Scientist: The starting design is a nanobody against an archaeal PaREP1/PaREP8 family protein from Acidilobus, possibly one domain of it.

Target: MLMPGCEGRKDFLRHIVNPRISEALLSADEGRAVETINRKPDDIRQIASKLSSVLGDIRKRIVNAENSYNFSIYGGSLEGLARYLSSSAWDDLVQATIAELREYPDALNYAVNVIAGILAEASEAYRDSCPQVSEAAQRALARLNDLVKSASKSSPHVNEPDEVAARTDKGTNRG

Starting nanobody: EVQLVESGGGLVQAGGSLRLSCVASGILFMASRLAWYRQPPGNERDWVATIYVSTIKYADSVKGRFTVSRDNAKNTLYLQMNSLEPEDTATYYCWDDDNKIWGQGTLVTVSS

This is the structural model for those sequences.
């Protein structure tokens, strides 16, 4: 009896993460996630292999976090899930994914979308039963979206990370 | 750059079927609130269906005949249209509610 206080609620790892990662691994193994016009078969196979490895690492990190944050064992574990989604451990998972795939834009875009889908589904699944988790998932999704947009805008010359505190008011004359 | 491109429209006899595609780029596809709309000739755009995460909703006029699905590997949203009737004639549009972006549309003509 693992979740007496969570009856009728989805399990984050089993019902949200694992189905999405399993679907993603099938698509990566088939090369569909990285298949584009004008790619050689050998390049597609190499990129697909790298993507599959990264998807496996994403699952592994979440499995480890489930133990560390204790978010699947008891009904109280939903607080642990909210802490995990708000944590540097979650952000490290995102950054590692980006670092591993930055040379492969199609694969990176797919992996980022898998992460985004996990967060969006968590936000919906817990919206009524545990707003704390839903809100943490939404904030994590916003952080992910900001990373994607910032990387696109900052590709010219901007790489400063610590300006967030200085631009919350009239200082928004960013150009 | 956010972009939505529809395809698959054409001429079909009443009772027939078509599958429309909408290829998305520049969005977090798996976390996006996406929809199909249609605009009959001389009329306003009407909502057809919405998909967000695992929830799909349909307008009453298309329930049981139209099915939304997607291929996350291809960033493609589909609309399978069966049992088509002349009143289904319209330009069909893909819509991203998060970015407020329309596709260019694909024309479906259902003949009697």

How does it sit?

Colleague: Mostly against helices. Numbering sequentially along each chain, the binder's CDR1 puts Leu28 against target Ala116 and Asn145, Met30 against Tyr110, Asn113 and Val114, and Ala31 against Ala116 and Leu141. The backbones of Phe29 and Met30 hydrogen-bond to target Asn113. In CDR2, Tyr52 meets target Glu124, and Val53 meets Ala120 and Glu121. Framework Asp71 and Lys74 form salt bridges with target Arg32 and Glu35. All structures and binding effects here are computed, with no binder made or tested.

Scientist: Call the best design so far the parent. What do the mutations Leu28Phe and Tyr52Phe do to it?

Colleague: They give a large predicted loss. The variant has no reliable placement on the target. A ring at 28 adds bulk beside target Ala116, while 52 loses a hydroxyl near Glu124, but their effects can't be separated.

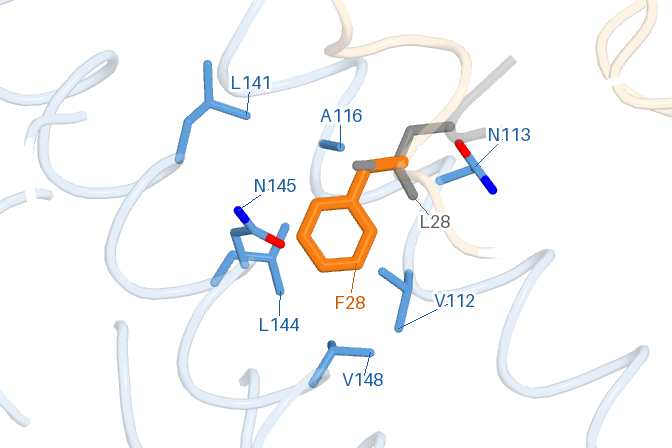
Leu28Phe near target Ala116, Leu141 and Asn145, with the old side chain gray, the new one orange and target residues blue. Throughout, dashed lines are the polar contacts of just the one model drawn; the discussion ignores those that don't recur across predictions.

Scientist: And Leu28Phe with Val53Leu?

Colleague: That comes out far behind in the prediction. Both mutations enlarge hydrophobic side chains already touching the target, and no clear binding mode emerges. The contacts don't reveal why.

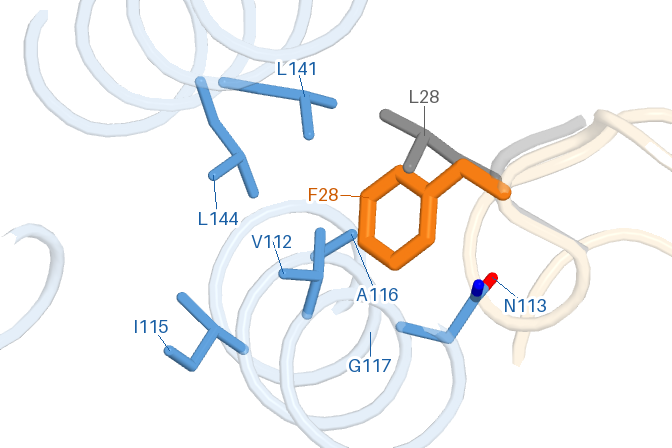
Leu28Phe, overlaid on the parent's pose, near target Val112, Ala116 and Leu144.

Scientist: What about Leu28Glu, Tyr52Glu and Ser54Asn?

Colleague: The variant is a much poorer predicted binder, with an uncertain position. Glu28 would bring charge to a largely nonpolar patch, and Glu52 could repel target Glu124. Ser54, in CDR2, only grazes target Glu121 in the parent.

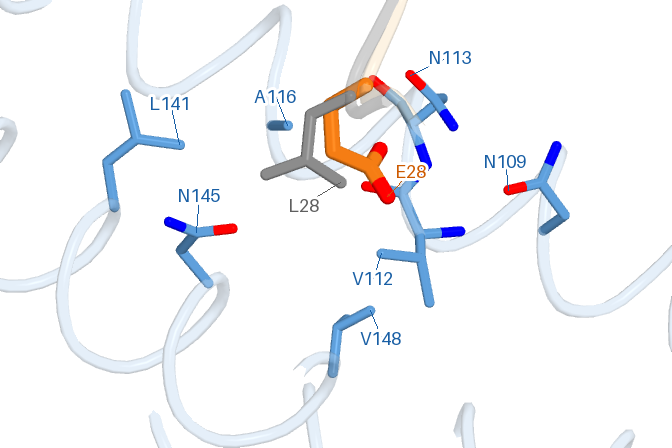
Leu28Glu, overlaid on the parent's pose, near target Val112, Ala116 and Asn145.

Scientist: Suppose CDR1 takes Ile27Trp and Phe29Trp.

Colleague: That is expected to reduce affinity sharply. In the parent, Ile27 brushes target Asn113 and Phe29 bonds to it through the backbone. The variant finds no settled position, perhaps because two bulky indoles disturb the loop.

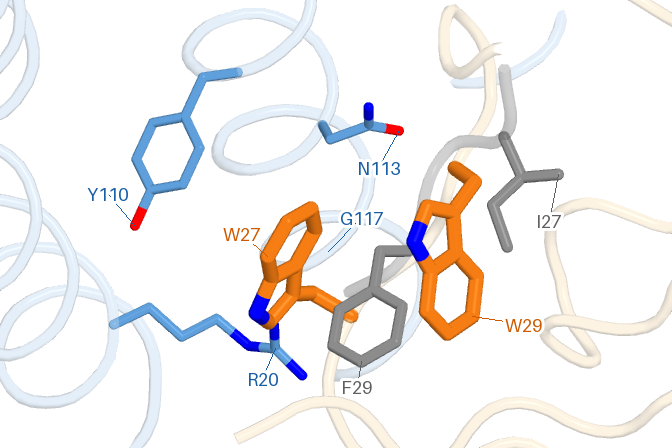
Phe29Trp and Ile27Trp with target Arg20, Tyr110, Asn113 and Gly117.

Scientist: How do Phe29Leu, Ala31Glu and Tyr52Arg fare?

Colleague: They are predicted to destabilize the complex severely. Arg52 could in principle pair with target Glu124, but no dependable pose appears. One plausible cost is replacing Ala31's methyl with a carboxylate against target Ala116 and Leu141.

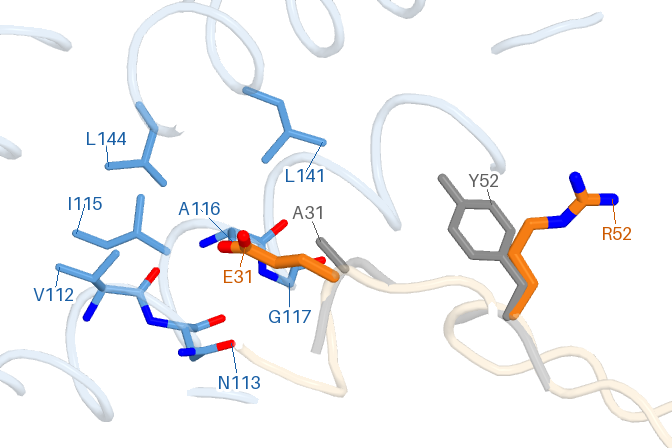
Ala31Glu and Tyr52Arg, overlaid on the parent's pose, with target Ala116, Gly117 and Leu141.

Scientist: And Phe29Ile with Met30Phe?

Colleague: A large predicted loss, with the docking unresolved. Both parent residues bond to target Asn113, and flexible Met30 also fits against Tyr110 and Val114. A rigid ring may suit that spot less well.

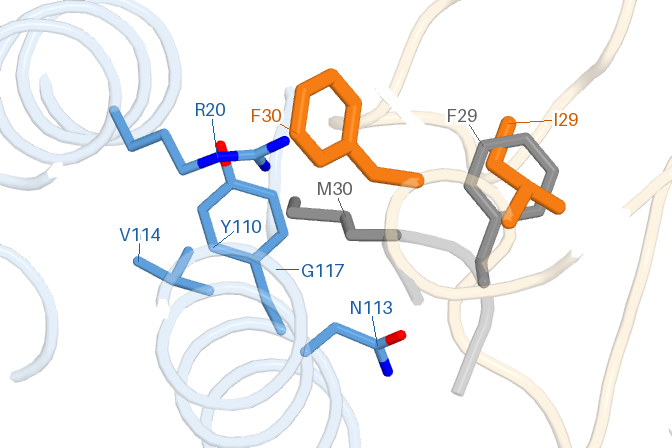
Met30Phe and Phe29Ile, overlaid on the parent's pose, near target Tyr110, Asn113 and Val114.

Scientist: What happens with Val53Leu and Lys100Gln?

Colleague: This variant comes out ahead in the prediction and becomes the parent. The pose shifts, and Leu53 keeps target Ala120 and Glu121 while reaching Glu124, plausibly covering the glutamates' nonpolar stems. Position 100, in CDR3, makes no lasting contact either way, though its mutation may still contribute. Since Leu53 is tolerated here, it alone doesn't explain the earlier loss.

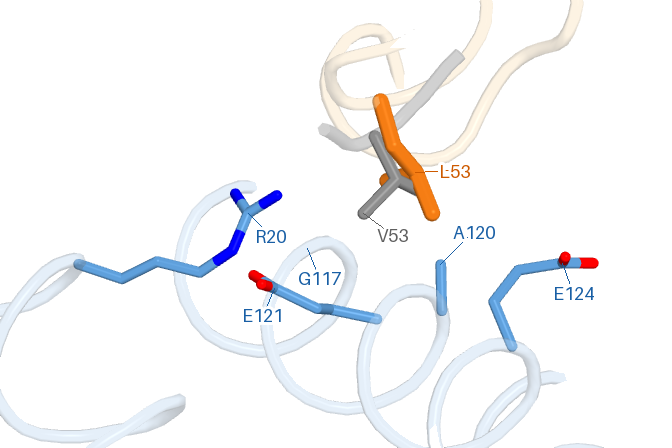
Val53Leu with target Ala120, Glu121 and Glu124.

Scientist: From there, what about Leu28Asn, Ala31Ser and Leu53Phe?

Colleague: They fall far behind in the prediction, and the binder can't be placed reliably. Asn28 and Ser31 would put polar groups where nonpolar ones meet target Ala116, and Phe53 may be too bulky beside Ala120.

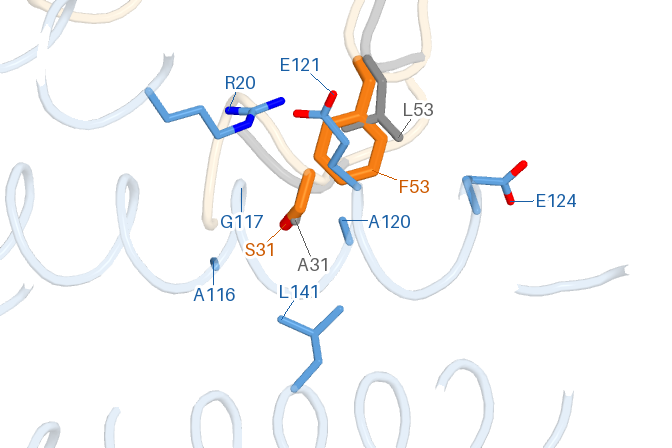
Leu53Phe and Ala31Ser, overlaid on the parent's pose, near target Ala116, Ala120 and Glu121.

Scientist: And Phe29Val with Tyr52Phe?

Colleague: The pair makes a far poorer predicted binder. It docks differently: position 29 loses its backbone bond to target Asn113, and 52 trades light contact with Ala120 and Glu124 for a glancing one with Gln138. Why it moves is unclear.

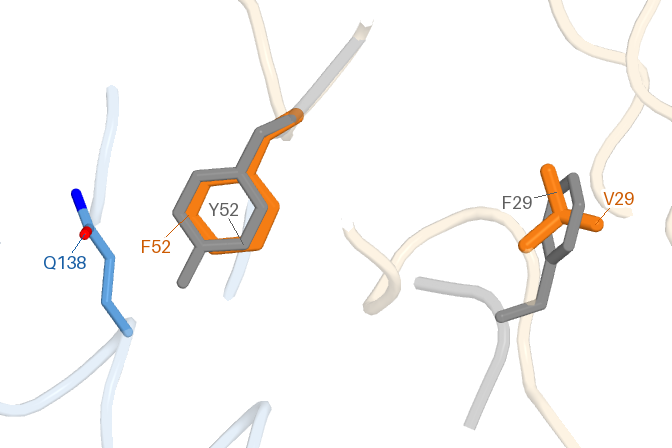
Tyr52Phe and Phe29Val with target Gln138, the parent overlaid on the new pose.

Scientist: What do Leu28Phe, Phe29Val and Thr55Ser do?

Colleague: Together they are expected to enhance affinity, and all carry forward. Phe28 keeps target Ala116 and Asn145 and adds Val112, Asn113, Leu141, Leu144 and Val148, a mostly hydrophobic patch suited to a broad ring. Val29 retains the backbone bond to Asn113, and Ser55 in CDR2, like the threonine, has no stable contact.

As the pose shifts, binder Gly26 gains a backbone bond to target Asn145, and framework Asn72 gains one to Asn113 and touches Tyr110. Binder Met30 leaves Tyr110 and Val114, and Asp71 loses its salt bridge. Phe28 and Val29 each appear in earlier losses, so their value seems to depend on the surrounding sequence.

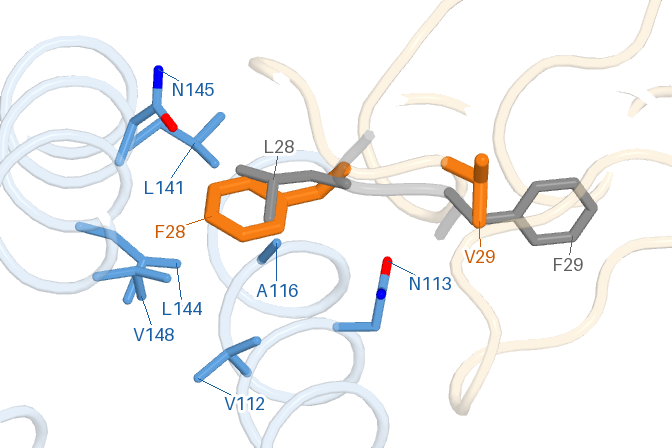
Leu28Phe and Phe29Val with target Val112, Asn113, Leu141, Leu144 and Val148.

Scientist: How about Phe28Lys with Tyr52Phe?

Colleague: Those are predicted to destabilize the complex greatly, leaving no trustworthy pose. Tyr52 only skims target Ala120 and Glu124, so the likelier cost is swapping Phe28's ring for a charge among target Val112, Leu144 and Val148.

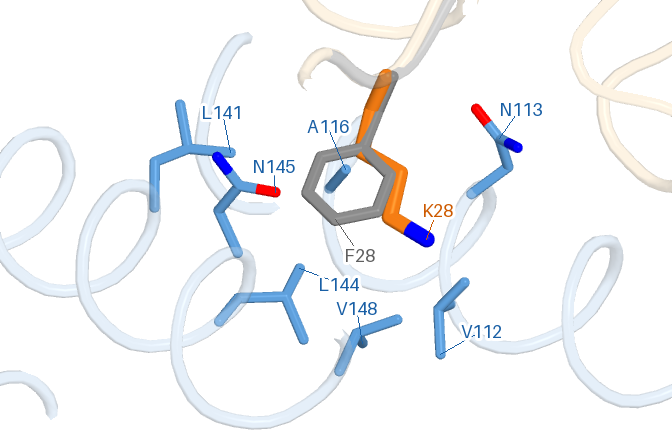
Phe28Lys, overlaid on the parent's pose, near target Val112, Leu144 and Val148.

Scientist: And Ala31Trp with Tyr52Asn?

Colleague: A steep predicted loss, without a defined binding mode. Ala31 lies against target Ala116 and Leu141, where tryptophan probably lacks room. Asn52 also gives up the ring near Glu124.

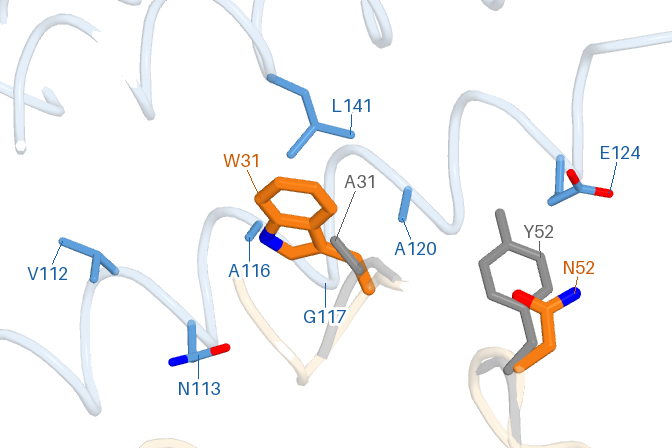
Ala31Trp and Tyr52Asn, overlaid on the parent's pose, near target Ala116, Glu124 and Leu141.

Scientist: What comes of Gly26His and Phe28Leu in CDR1?

Colleague: The variant comes out far behind in the prediction. In a different pose, His26 touches target Ser152 and loses glycine's backbone bond to Asn145. Leu28 bonds to Asn145 instead and keeps Val112, Leu144 and Val148, but loses Asn113, Ala116 and Leu141. The smaller side chain may fill the patch less well, or histidine may reshape the loop.

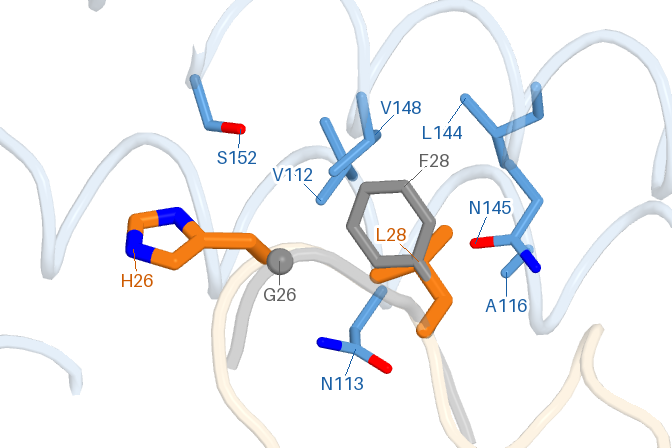
Phe28Leu and Gly26His with target Val112, Asn145, Val148 and Ser152, the parent overlaid on the new pose.

Scientist: And Tyr52Phe with Asp98Asn?

Colleague: That gives a better predicted binder, the new parent. Where tyrosine only skims target Ala120 and Glu124, Phe52 rests against Glu124, perhaps fitting closer without the hydroxyl. Position 98, in CDR3, has no persistent contact before or after. The credit can't be divided, and Tyr52Phe's earlier losses suggest that context matters here too.

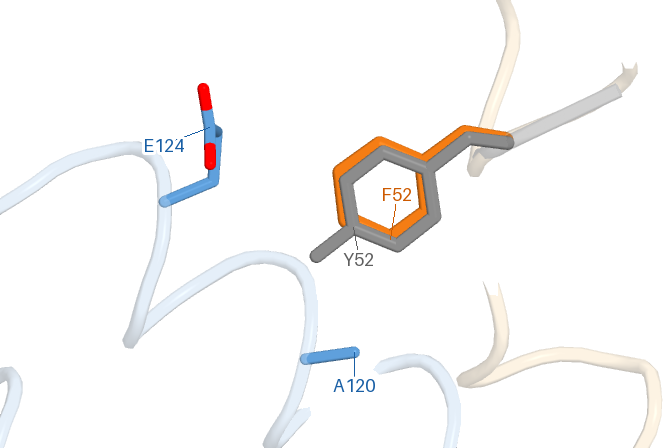
Tyr52Phe with target Ala120 and Glu124.

Scientist: What about Phe28Gln, Met30Thr and Leu53Asp?

Colleague: They are expected to reduce affinity greatly, and no convincing pose forms. Gln28 removes the ring from the hydrophobic patch, Thr30 shortens a side chain lying against target Asn113, and Asp53 would face the like charges of Glu121 and Glu124.

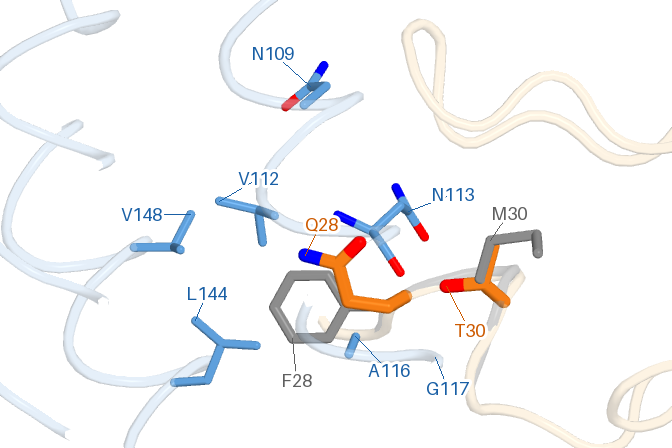
Phe28Gln and Met30Thr, overlaid on the parent's pose, near target Val112, Asn113 and Leu144.

Scientist: And Gly26Arg, Met30Pro and Ala31Gly?

Colleague: The predicted loss is large, and the placement uncertain. In the parent, the backbones of Gly26 and Met30 bond to target Asn145 and Asn113. Arginine restricts glycine's flexibility, proline lacks a backbone NH, and Gly31 removes the methyl against target Ala116 and Leu141. Any of these could unsettle CDR1.

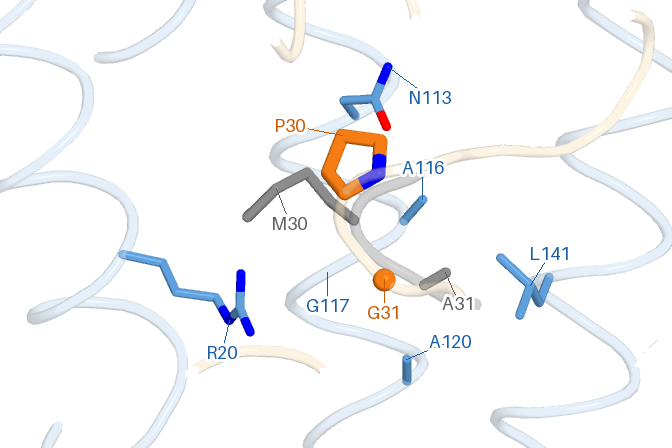
Met30Pro and Ala31Gly, overlaid on the parent's pose, near target Asn113, Ala116 and Leu141.

Scientist: Which design is best overall?

Colleague: The one carrying Leu28Phe, Phe29Val, Tyr52Phe, Val53Leu, Thr55Ser, Asp98Asn and Lys100Gln. It is a far better predicted binder than the start, with a confidently modelled interface.

Its sequence: EVQLVESGGGLVQAGGSLRLSCVASGIFVMASRLAWYRQPPGNERDWVATIFLSSIKYADSVKGRFTVSRDNAKNTLYLQMNSLEPEDTATYYCWDDNNQIWGQGTLVTVSS

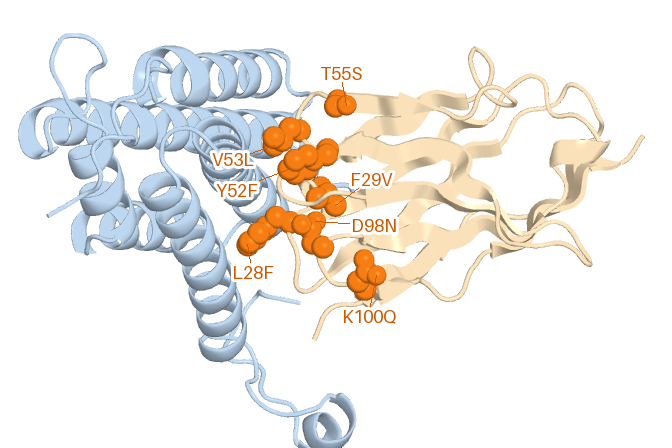
The final complex, with the target pale blue, the binder pale orange and side chains that differ from the start as orange spheres.

Scientist: So what does this target want from a binder?

Colleague: The predictions favor a CDR1 that combines hydrophobic packing with backbone hydrogen bonds. Phenylalanine at 28 covers the target patch around Val112, Ala116, Leu141, Leu144 and Val148, with a small alanine at 31 beside it. Gly26 bonds to target Asn145, and Val29 and Met30 to Asn113. Framework Asn72 and Asn75 also bond to Asn113, while Ala73 lies against target Asp106 and Tyr110 and bonds to Asn109. In CDR2, the predictions favor uncharged, nonpolar side chains, Phe52 and Leu53, along target Ala120, Glu121 and Glu124.

They disfavor variants with polar or charged residues at 28, replacements for Gly26, Met30 or Ala31, or acids facing those glutamates. Every variant combines mutations, so these preferences are inferences, and a side chain that helps in one combination may not in another.